# Changing a nanobody against ribosomal protein L19

The target is ribosomal protein L19 from malvids, possibly just one domain of it.

Target sequence: MVSLKLQKRLAASVLKCGRGKVWLDPNEINEISMANSRQNVRKLVKDGFIIRKPTKIHSRSRARRMKEAKRKGRHSGYGKRRGTREARLPTKILWMRRMRVLRSAL

Starting nanobody, numbered sequentially along the chain: QVQLAESGGGLVQPGGSLRLSCSASGGSSATFEEGWYRQAPGKQRELVASIRYFPGVETNYADSVKGRFTISRDNVEKRVYLEMNNLKPEDTAVYYCNADRRDGNYWGQGTQVTVSS

Here is the predicted structure of the unmutated complex.
């Protein structure tokens, strides 16, 4: 059974926050479980697999990141502002992918 | 370079079932959210189901598929599935997988699902 208690404790220490503010990427549990030192955990933090969760207070920093993510077509998990959804998968790119597949099959 | 590949689409009769699968290759970045979208002819792309991972785990379904479709993830195989049961003609569409990762938002090429007698 894979336990991440050690990794969460180490991450809280590395991030200088409580364990409740530590996010461990649930899709990379096996890789995270192999980290058994502060140095290994620092590498996972650098690569973004361990993150200090933001506070619930809205700051301008989050608003700026949201604006940038929306410009790139992100924010798909929150049901607000799906805006120009064409920007996430432009018709041009989808068409080019189809043409490449068709050409390679010939 | 991150590549998403869908599989499992096809032709099925009303009331039938299909299981879509999506795999990712390339890249080394955390995944914040994964999901399935669909686009029927003449309609805009719509969310079908999603799993959010950051800041916490949460699943969402479109009202039209609740109780019939189930999204899941296999962390060992790094695959996202969409189990589609009791399929109806209005489910006919191209289905796309999507991954919202720290380094970008990625889409698969799409797989056709056709529900017709």
């Amino acid at each position: 059974m894979v336990s991440l208690k050690l990794q969460k404790r180490l991450a809280a220490s590395v991030l200088k926050c409580g364990r409740g503010k530590v996010w461990l990427d649930p899709n990379e549990i096996n890789e995270i479980s192999m980290a058994n030192s502060r140095q290994n955990v620092r590498k996972l933090v650098k690569d973004g697999f361990i993150i200090r969760k933001p506070t619930k207070i809205h700051s301008r920093s989050r608003a700026r990141r949201m604006k940038e993510a929306k410009r790139k077509g992100r924010h798909s998990g929150y049901g607000k502002r799906r805006g120009t959804r064409e920007a996430r998968l432009p018709t041009k790119i989808l068409w080019m992918r189809r043409m490449r597949v068709l050409r390679s099959a010939l | 370079q991150v590549q998403l590949a869908e599989s499992g689409g096809g032709l099925v009769q009303p009331g039938g079932s299909l299981r879509l699968s999506c795999s990712a290759s390339g890249g080394s970045s955390a995944t914040f959210e994964e999901g399935w979208y669909r686009q029927a002819p003449g309609k805009q792309r719509e969310l079908v189901a999603s799993i959010r991972y950051f800041p916490g785990v949460e699943t969402n379904y479109a009202d039209s598929v609740k109780g019939r479709f189930t999204i899941s993830r296999d962390n060992v195989e790094k695959r996202v599935y969409l189990e589609m049961n009791n399929l109806k003609p209005e489910d006919t569409a191209v289905y796309y997988c999507n991954a919202d990762r720290r380094d970008g938002n990625y889409w698969g090429q799409g797989t056709q699902v056709t529900v017709s007698s």

Every structure and effect described here rests on computational prediction, with nothing measured.

## CDR1 and the target's W23

The first candidate combines A30S, F32Y and R101P. In CDR1, A30 rests against the target's W23 and F49, and F32 against its W23 and I51, while R101 in CDR3 has no steady partner. On a quick pass, the trio seems to hurt predicted binding. No reliable pose emerges, and the blame cannot be assigned to one change. The starting design remains the parent sequence, the best so far, on which the next candidate is built.

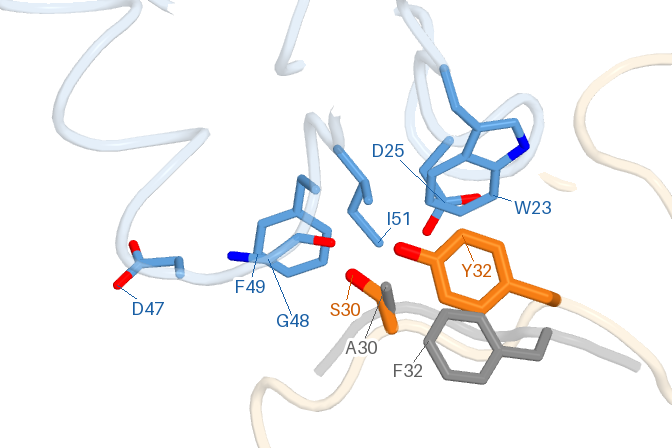
F32Y and A30S overlaid on the earlier pose near target W23, F49 and I51, with old side chains gray, new ones orange and target residues blue. Only one of the repeated predictions is pictured each time, with dashes for its possible hydrogen bonds; only those that persist from model to model count as bonds in the text.

Next, T31V replaces a CDR1 threonine that makes a backbone hydrogen bond with the target's D25. This binder is predicted to outperform the parent sequence, so V31 is carried forward. Valine, which has a methyl in place of threonine's hydroxyl, only grazes target W23, D25 and N27, and the hydrogen bond is gone. These contacts do not explain the gain.

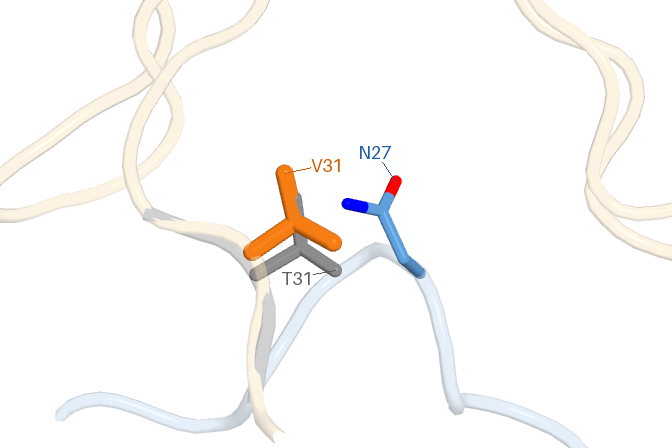
T31V beside the target's N27.

F32H puts an imidazole where a phenyl ring lies against the target's W23 and I51. The result is modelled as a looser binder than the parent sequence. Its placement is uncertain, but these two hydrophobic partners plausibly suit a polar ring less well.

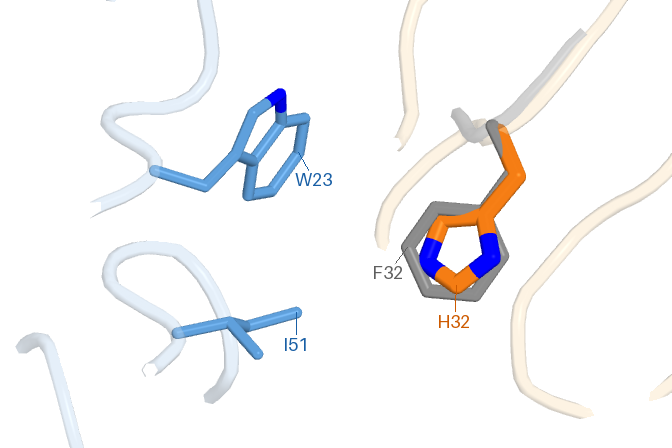
F32H overlaid on the earlier pose, with target W23 and I51.

## CDR1 and CDR2 around the target's W23, F49 and I51

S28L, F32I and F54L arrive together. Binder S28 brushes the target's F49, while F32 and the CDR2 residue F54 both lean on its W23 and I51. Predicted binding is much lower, with no dependable pose. All three new side chains are hydrophobic, which suggests that shape or position matters as well as greasiness.

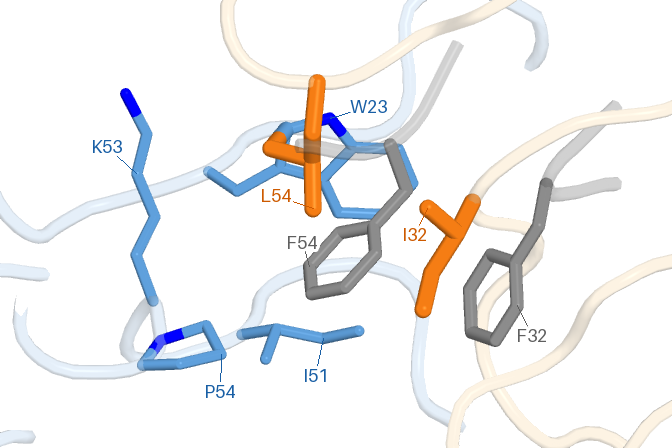
F54L and F32I near target W23, I51, K53 and P54.

A30L enlarges the alanine tucked against the target's W23 and F49. Predicted affinity drops sharply, and the nanobody cannot be placed with confidence. A likely reading is that the site has room for a methyl group but not for leucine's three additional carbons.

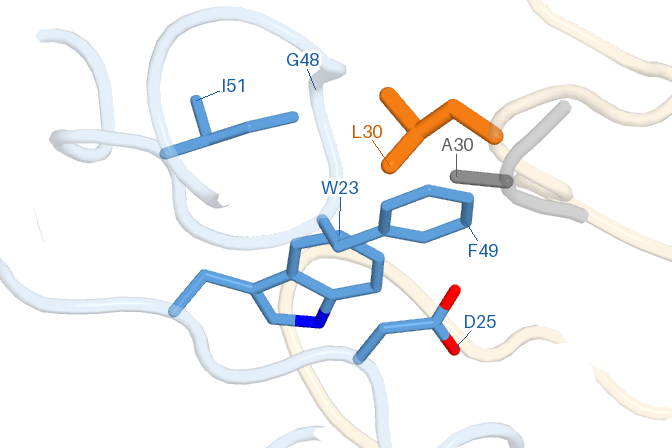
A30L overlaid on the earlier pose, with target W23, G48 and F49.

Another candidate carries S28N, Y53Q and F54Y. Binder S28 skims target F49, and F54 contacts target W23 and I51. Y53, in CDR2, makes a backbone hydrogen bond with the target's W23 and lies along its P26 and N27. The set seems to hurt modelled binding badly and yields no trustworthy pose. Losing the ring at binder position 53 or adding a hydroxyl at 54 could be responsible, but neither is isolated.

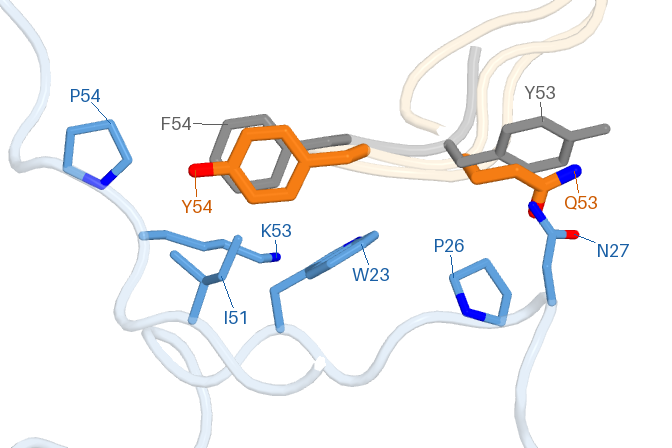
Y53Q and F54Y overlaid on the earlier pose, with target W23, P26, N27 and I51.

A30T, V57G and R102Q span all three binder loops. A30 sits against target W23 and F49, and V57 against target P26. R102 hydrogen-bonds to the backbone of the target's D47 and rests on its G48. The candidate is expected to underperform the parent sequence by a wide margin. Its contacts are unresolved, though crowding at position 30 or lost contacts at 57 and 102 could contribute.

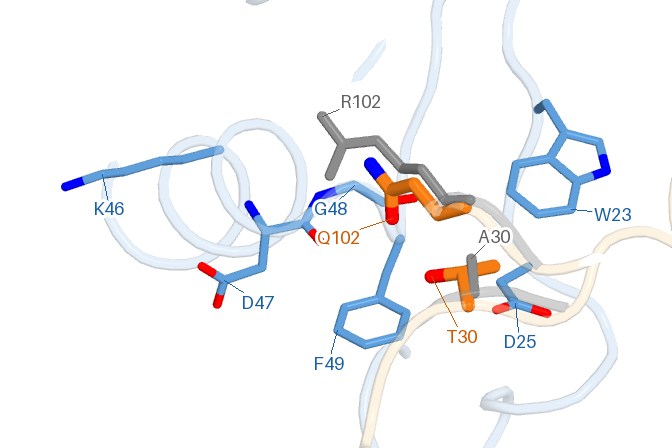
A30T and R102Q overlaid on the earlier pose, with target W23, D47, G48 and F49.

F32Y now appears alone, adding a hydroxyl to the ring that meets the target's W23 and I51. The predicted result is a looser binder than the parent sequence. Tyrosine keeps both partners, but the pose shifts: binder R102 gains a hydrogen bond to the backbone of target K46, while binder A30 loses touch with W23. Making room for the hydroxyl may cost more in packing than the new bond returns.

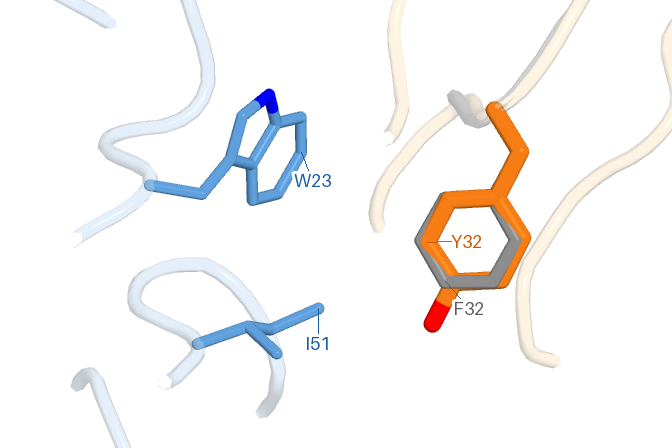
F32Y with target W23 and I51, the old binder overlaid on the new pose.

P55V replaces a CDR2 proline that has a backbone hydrogen bond with the target's K53. Computed binding is far lower, and no clear pose is found. Proline restricts backbone rotation, so it may hold this loop, including the neighboring F54, in a shape that fits the target.

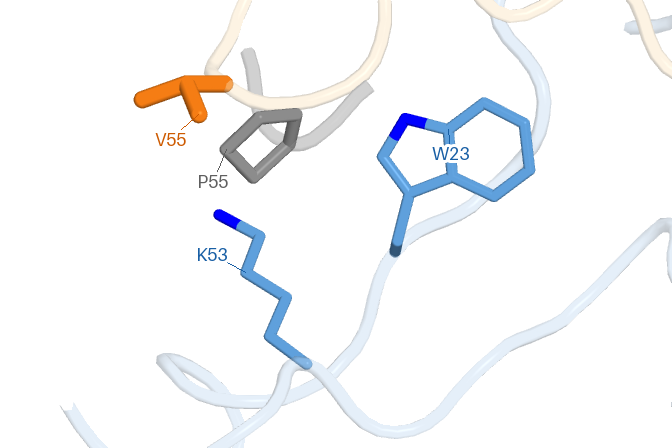
P55V overlaid on the earlier pose, with target W23 and K53.

F54W puts a larger aromatic group where phenylalanine meets the target's W23 and I51. Predicted affinity falls steeply. With no reliable pose the reason is an inference, but the fused rings of tryptophan may simply be too bulky here.

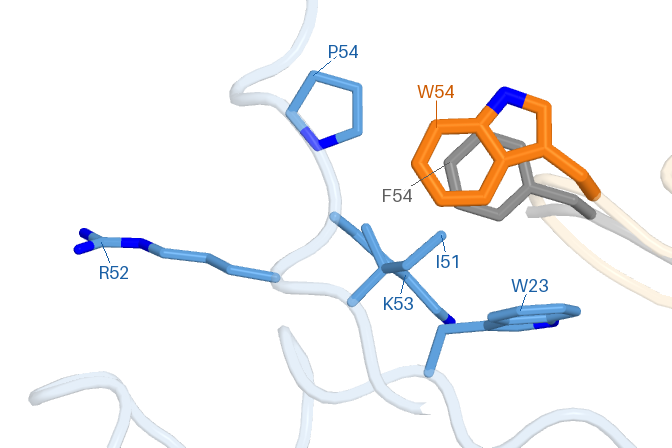
F54W overlaid on the earlier pose, with target W23, I51 and K53.

S28N, A30I and V57Y each add bulk. S28 lightly touches target F49, A30 nestles against target W23 and F49, and V57 meets target P26. Together they seem to do heavy damage to predicted binding, leaving the placement unsettled. Isoleucine at 30 is a reasonable suspect given A30L, although the other two changes may share the blame.

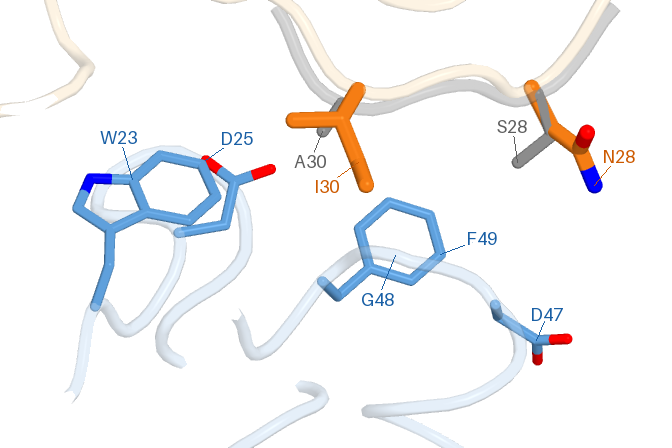
A30I and S28N overlaid on the earlier pose, with target W23, D47 and F49.

## CDR3 and the target's K46 to G48

R102Y replaces the arginine that bonds to the backbone of the target's D47 and lies over its G48, at the end of a helix. This binder is predicted to outperform the parent sequence, and Y102 is carried forward alongside V31. Tyrosine gives up the hydrogen bond but lies against both D47 and G48. The pose shifts, and binder A30 gains a backbone-to-backbone hydrogen bond with D47 and a contact with G48. Glycine leaves the target's backbone exposed, which may suit a flat ring, and some of the benefit may come from the reseating of CDR1.

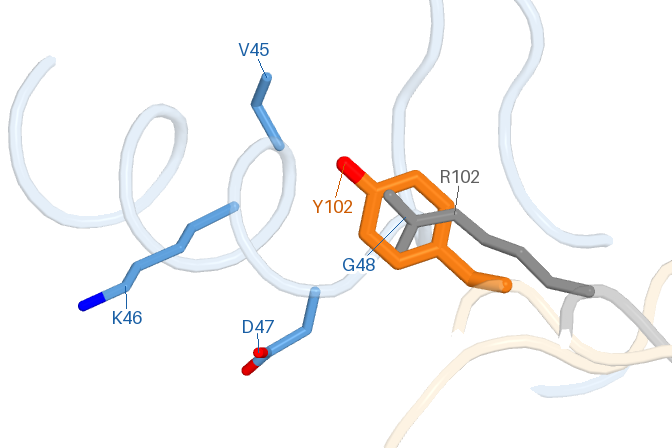
R102Y beside target V45, K46, D47 and G48.

V31T, F32L and D103Y come as a set. V31 grazes target D25 and N27, F32 still meets target W23 and I51, and D103 in CDR3 has no consistent contact. The result is modelled as a much tighter binder, and it becomes the parent sequence, with position 31 back to its original threonine.

The new Y103 hydrogen-bonds to the backbone of target K46 and to D47, and also presses against D47. L32 keeps only target W23, and T31 just brushes target D25. Elsewhere, binder Y102 now reaches the target's I51, and binder F54 its K53. Replacing a negative charge near D47 with a hydrogen-bond donor makes chemical sense, and the smaller leucine may leave Y102 room to approach I51. Still, the gain belongs to the three changes together.

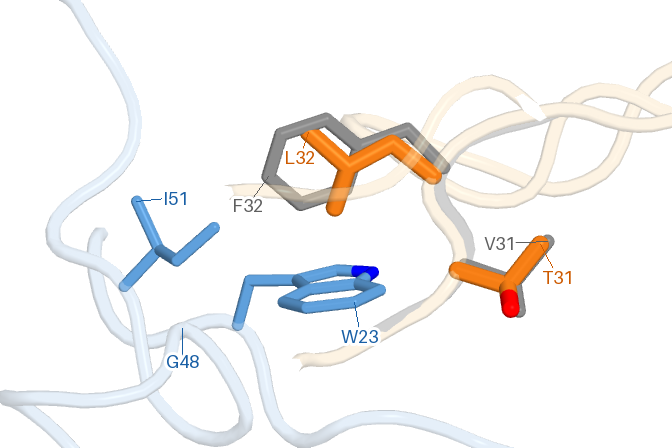
F32L and V31T near target W23, G48 and I51.

## The three loops across the target's W23 and D47 to K53

L32M, P55K and Y102T alter one residue in each loop. L32 rests on target W23, P55 now only skims target W23 and K53, and Y102 covers target D47, G48 and I51. Predicted binding is much lower, without a credible pose. Threonine is probably too short to cover the same surface, and losing the proline was costly before, but the effects cannot be separated.

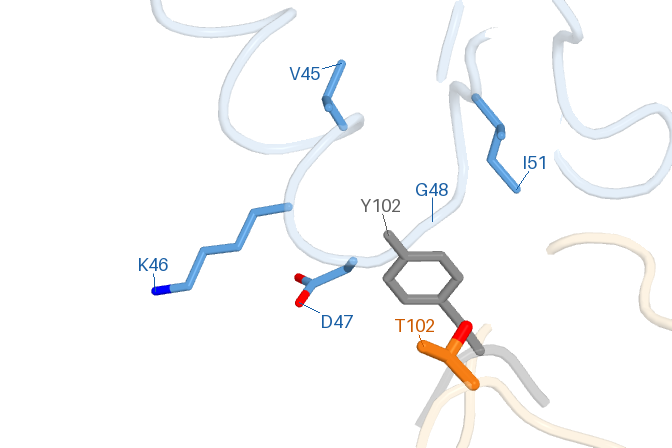
Y102T overlaid on the earlier pose, with target D47, G48 and I51.

S29W places the largest side chain at a CDR1 serine that has only glancing contact with the target's D47 and F49. Predicted affinity goes down a long way, and the binding geometry becomes uncertain. Light contact need not mean spare room: tryptophan may collide with the target or disturb the adjacent binder residue A30.

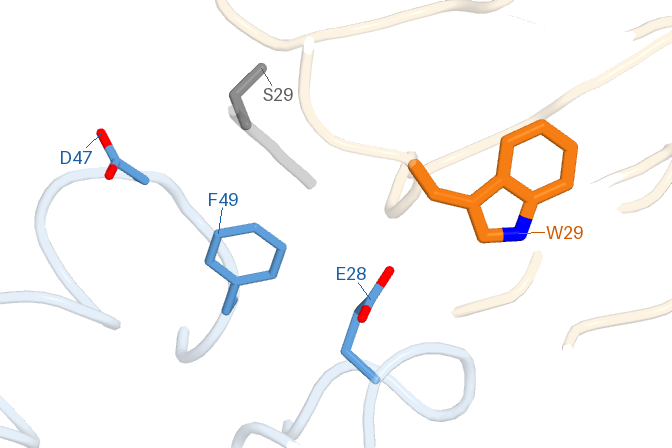
S29W overlaid on the earlier pose, with target E28, D47 and F49.

L32Y returns a ring to the spot where leucine touches the target's W23. On a quick pass, it seems to hurt computed binding severely. No firm pose is available, but the result agrees with F32H and F32Y in suggesting that polar rings fit poorly here.

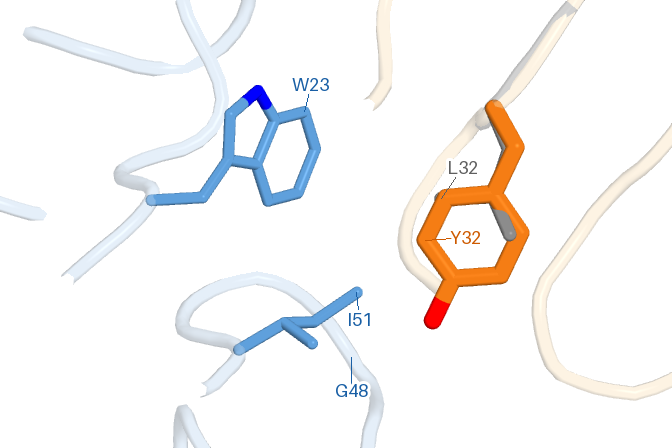
L32Y overlaid on the earlier pose, with target W23, G48 and I51.

F54W is tried on the current parent sequence, where F54 contacts the target's K53 as well as its W23 and I51. The binder is predicted to fall far short of that parent and cannot be reliably positioned. The same outcome in two backgrounds strengthens the inference that tryptophan is too large for this site.

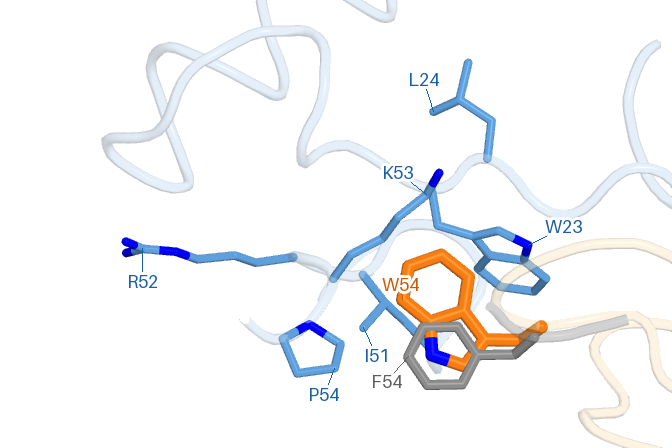
F54W overlaid on the earlier pose, with target W23, L24, I51 and K53.

S28Y, Y53D and Y102T are evaluated together. S28 brushes target D47 and F49, Y53 has its backbone bond with target W23 and lies on P26 and N27, and Y102 spans target D47, G48 and I51. The expected result is a far looser binder, with no well-defined pose. Removing two contacting rings is a plausible cause, and the new aspartate might be repelled by the target's D25 or E28.

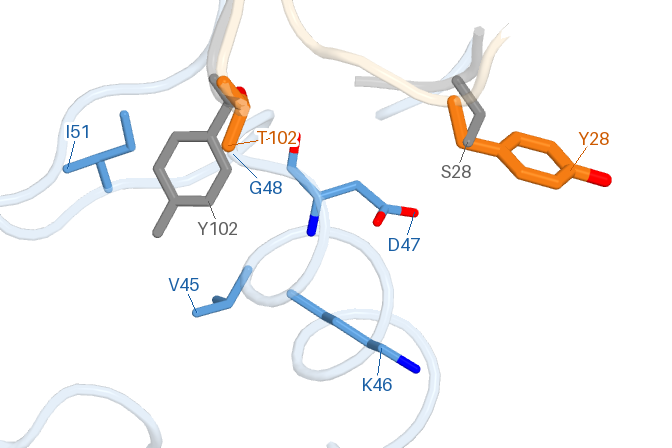
Y102T and S28Y overlaid on the earlier pose, with target K46, D47, G48 and I51.

Y102L swaps the ring lying across the target's D47, G48 and I51 for a branched aliphatic group. Modelled binding is much lower, and the new contacts cannot be established. Hydrophobicity alone appears insufficient. Tyrosine and the original arginine both offer reach, a flat group and a polar end, all of which leucine lacks.

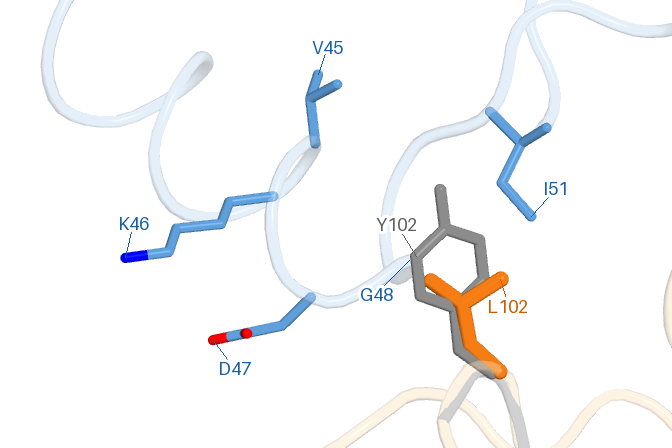
Y102L overlaid on the earlier pose, with target D47, G48 and I51.

## The whole interface

The best design overall differs from the start by F32L, R102Y and D103Y. It is predicted to bind far better than the starting nanobody, and its interface is modelled with confidence.

Final sequence: QVQLAESGGGLVQPGGSLRLSCSASGGSSATLEEGWYRQAPGKQRELVASIRYFPGVETNYADSVKGRFTISRDNVEKRVYLEMNNLKPEDTAVYYCNADRYYGNYWGQGTQVTVSS

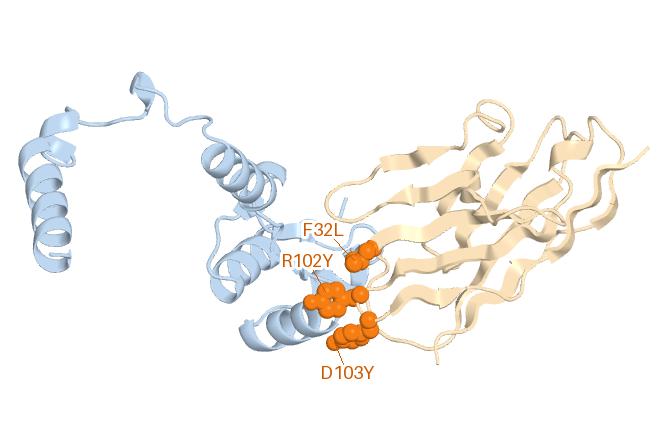
The final complex, with the target pale blue, the binder pale orange and side chains that differ from the start as orange spheres.

Around the target's W23, F49 and I51, the predictions favor nonpolar side chains of closely matched size. On the binder, that means a small alanine at 30 against G48 and F49, with its backbone bonded to D47. It also means leucine at 32 against W23, though leucine is only seen to help alongside other changes, and phenylalanine at 54 against W23, I51 and K53. Proline at 55 probably supports the shape of CDR2.

At the target's K46 to G48, the predictions favor two CDR3 tyrosines, with Y102 supplying a broad packing surface and Y103 adding hydrogen bonds. Along the target's P26 to E28 loop, the best design keeps binder Y53 against P26 and N27. The framework, which no candidate varies, contributes there too: R73 touches target N27, N75 hydrogen-bonds to it, and K78 forms a salt bridge with target E28.

The predictions disfavor extra bulk at binder position 30, tryptophan at 29 or 54, polar rings at 32, valine in place of P55, and leucine at 102. Changes at 28, 53 and 57 appear only in combinations predicted to weaken binding, so their individual effects remain unknown.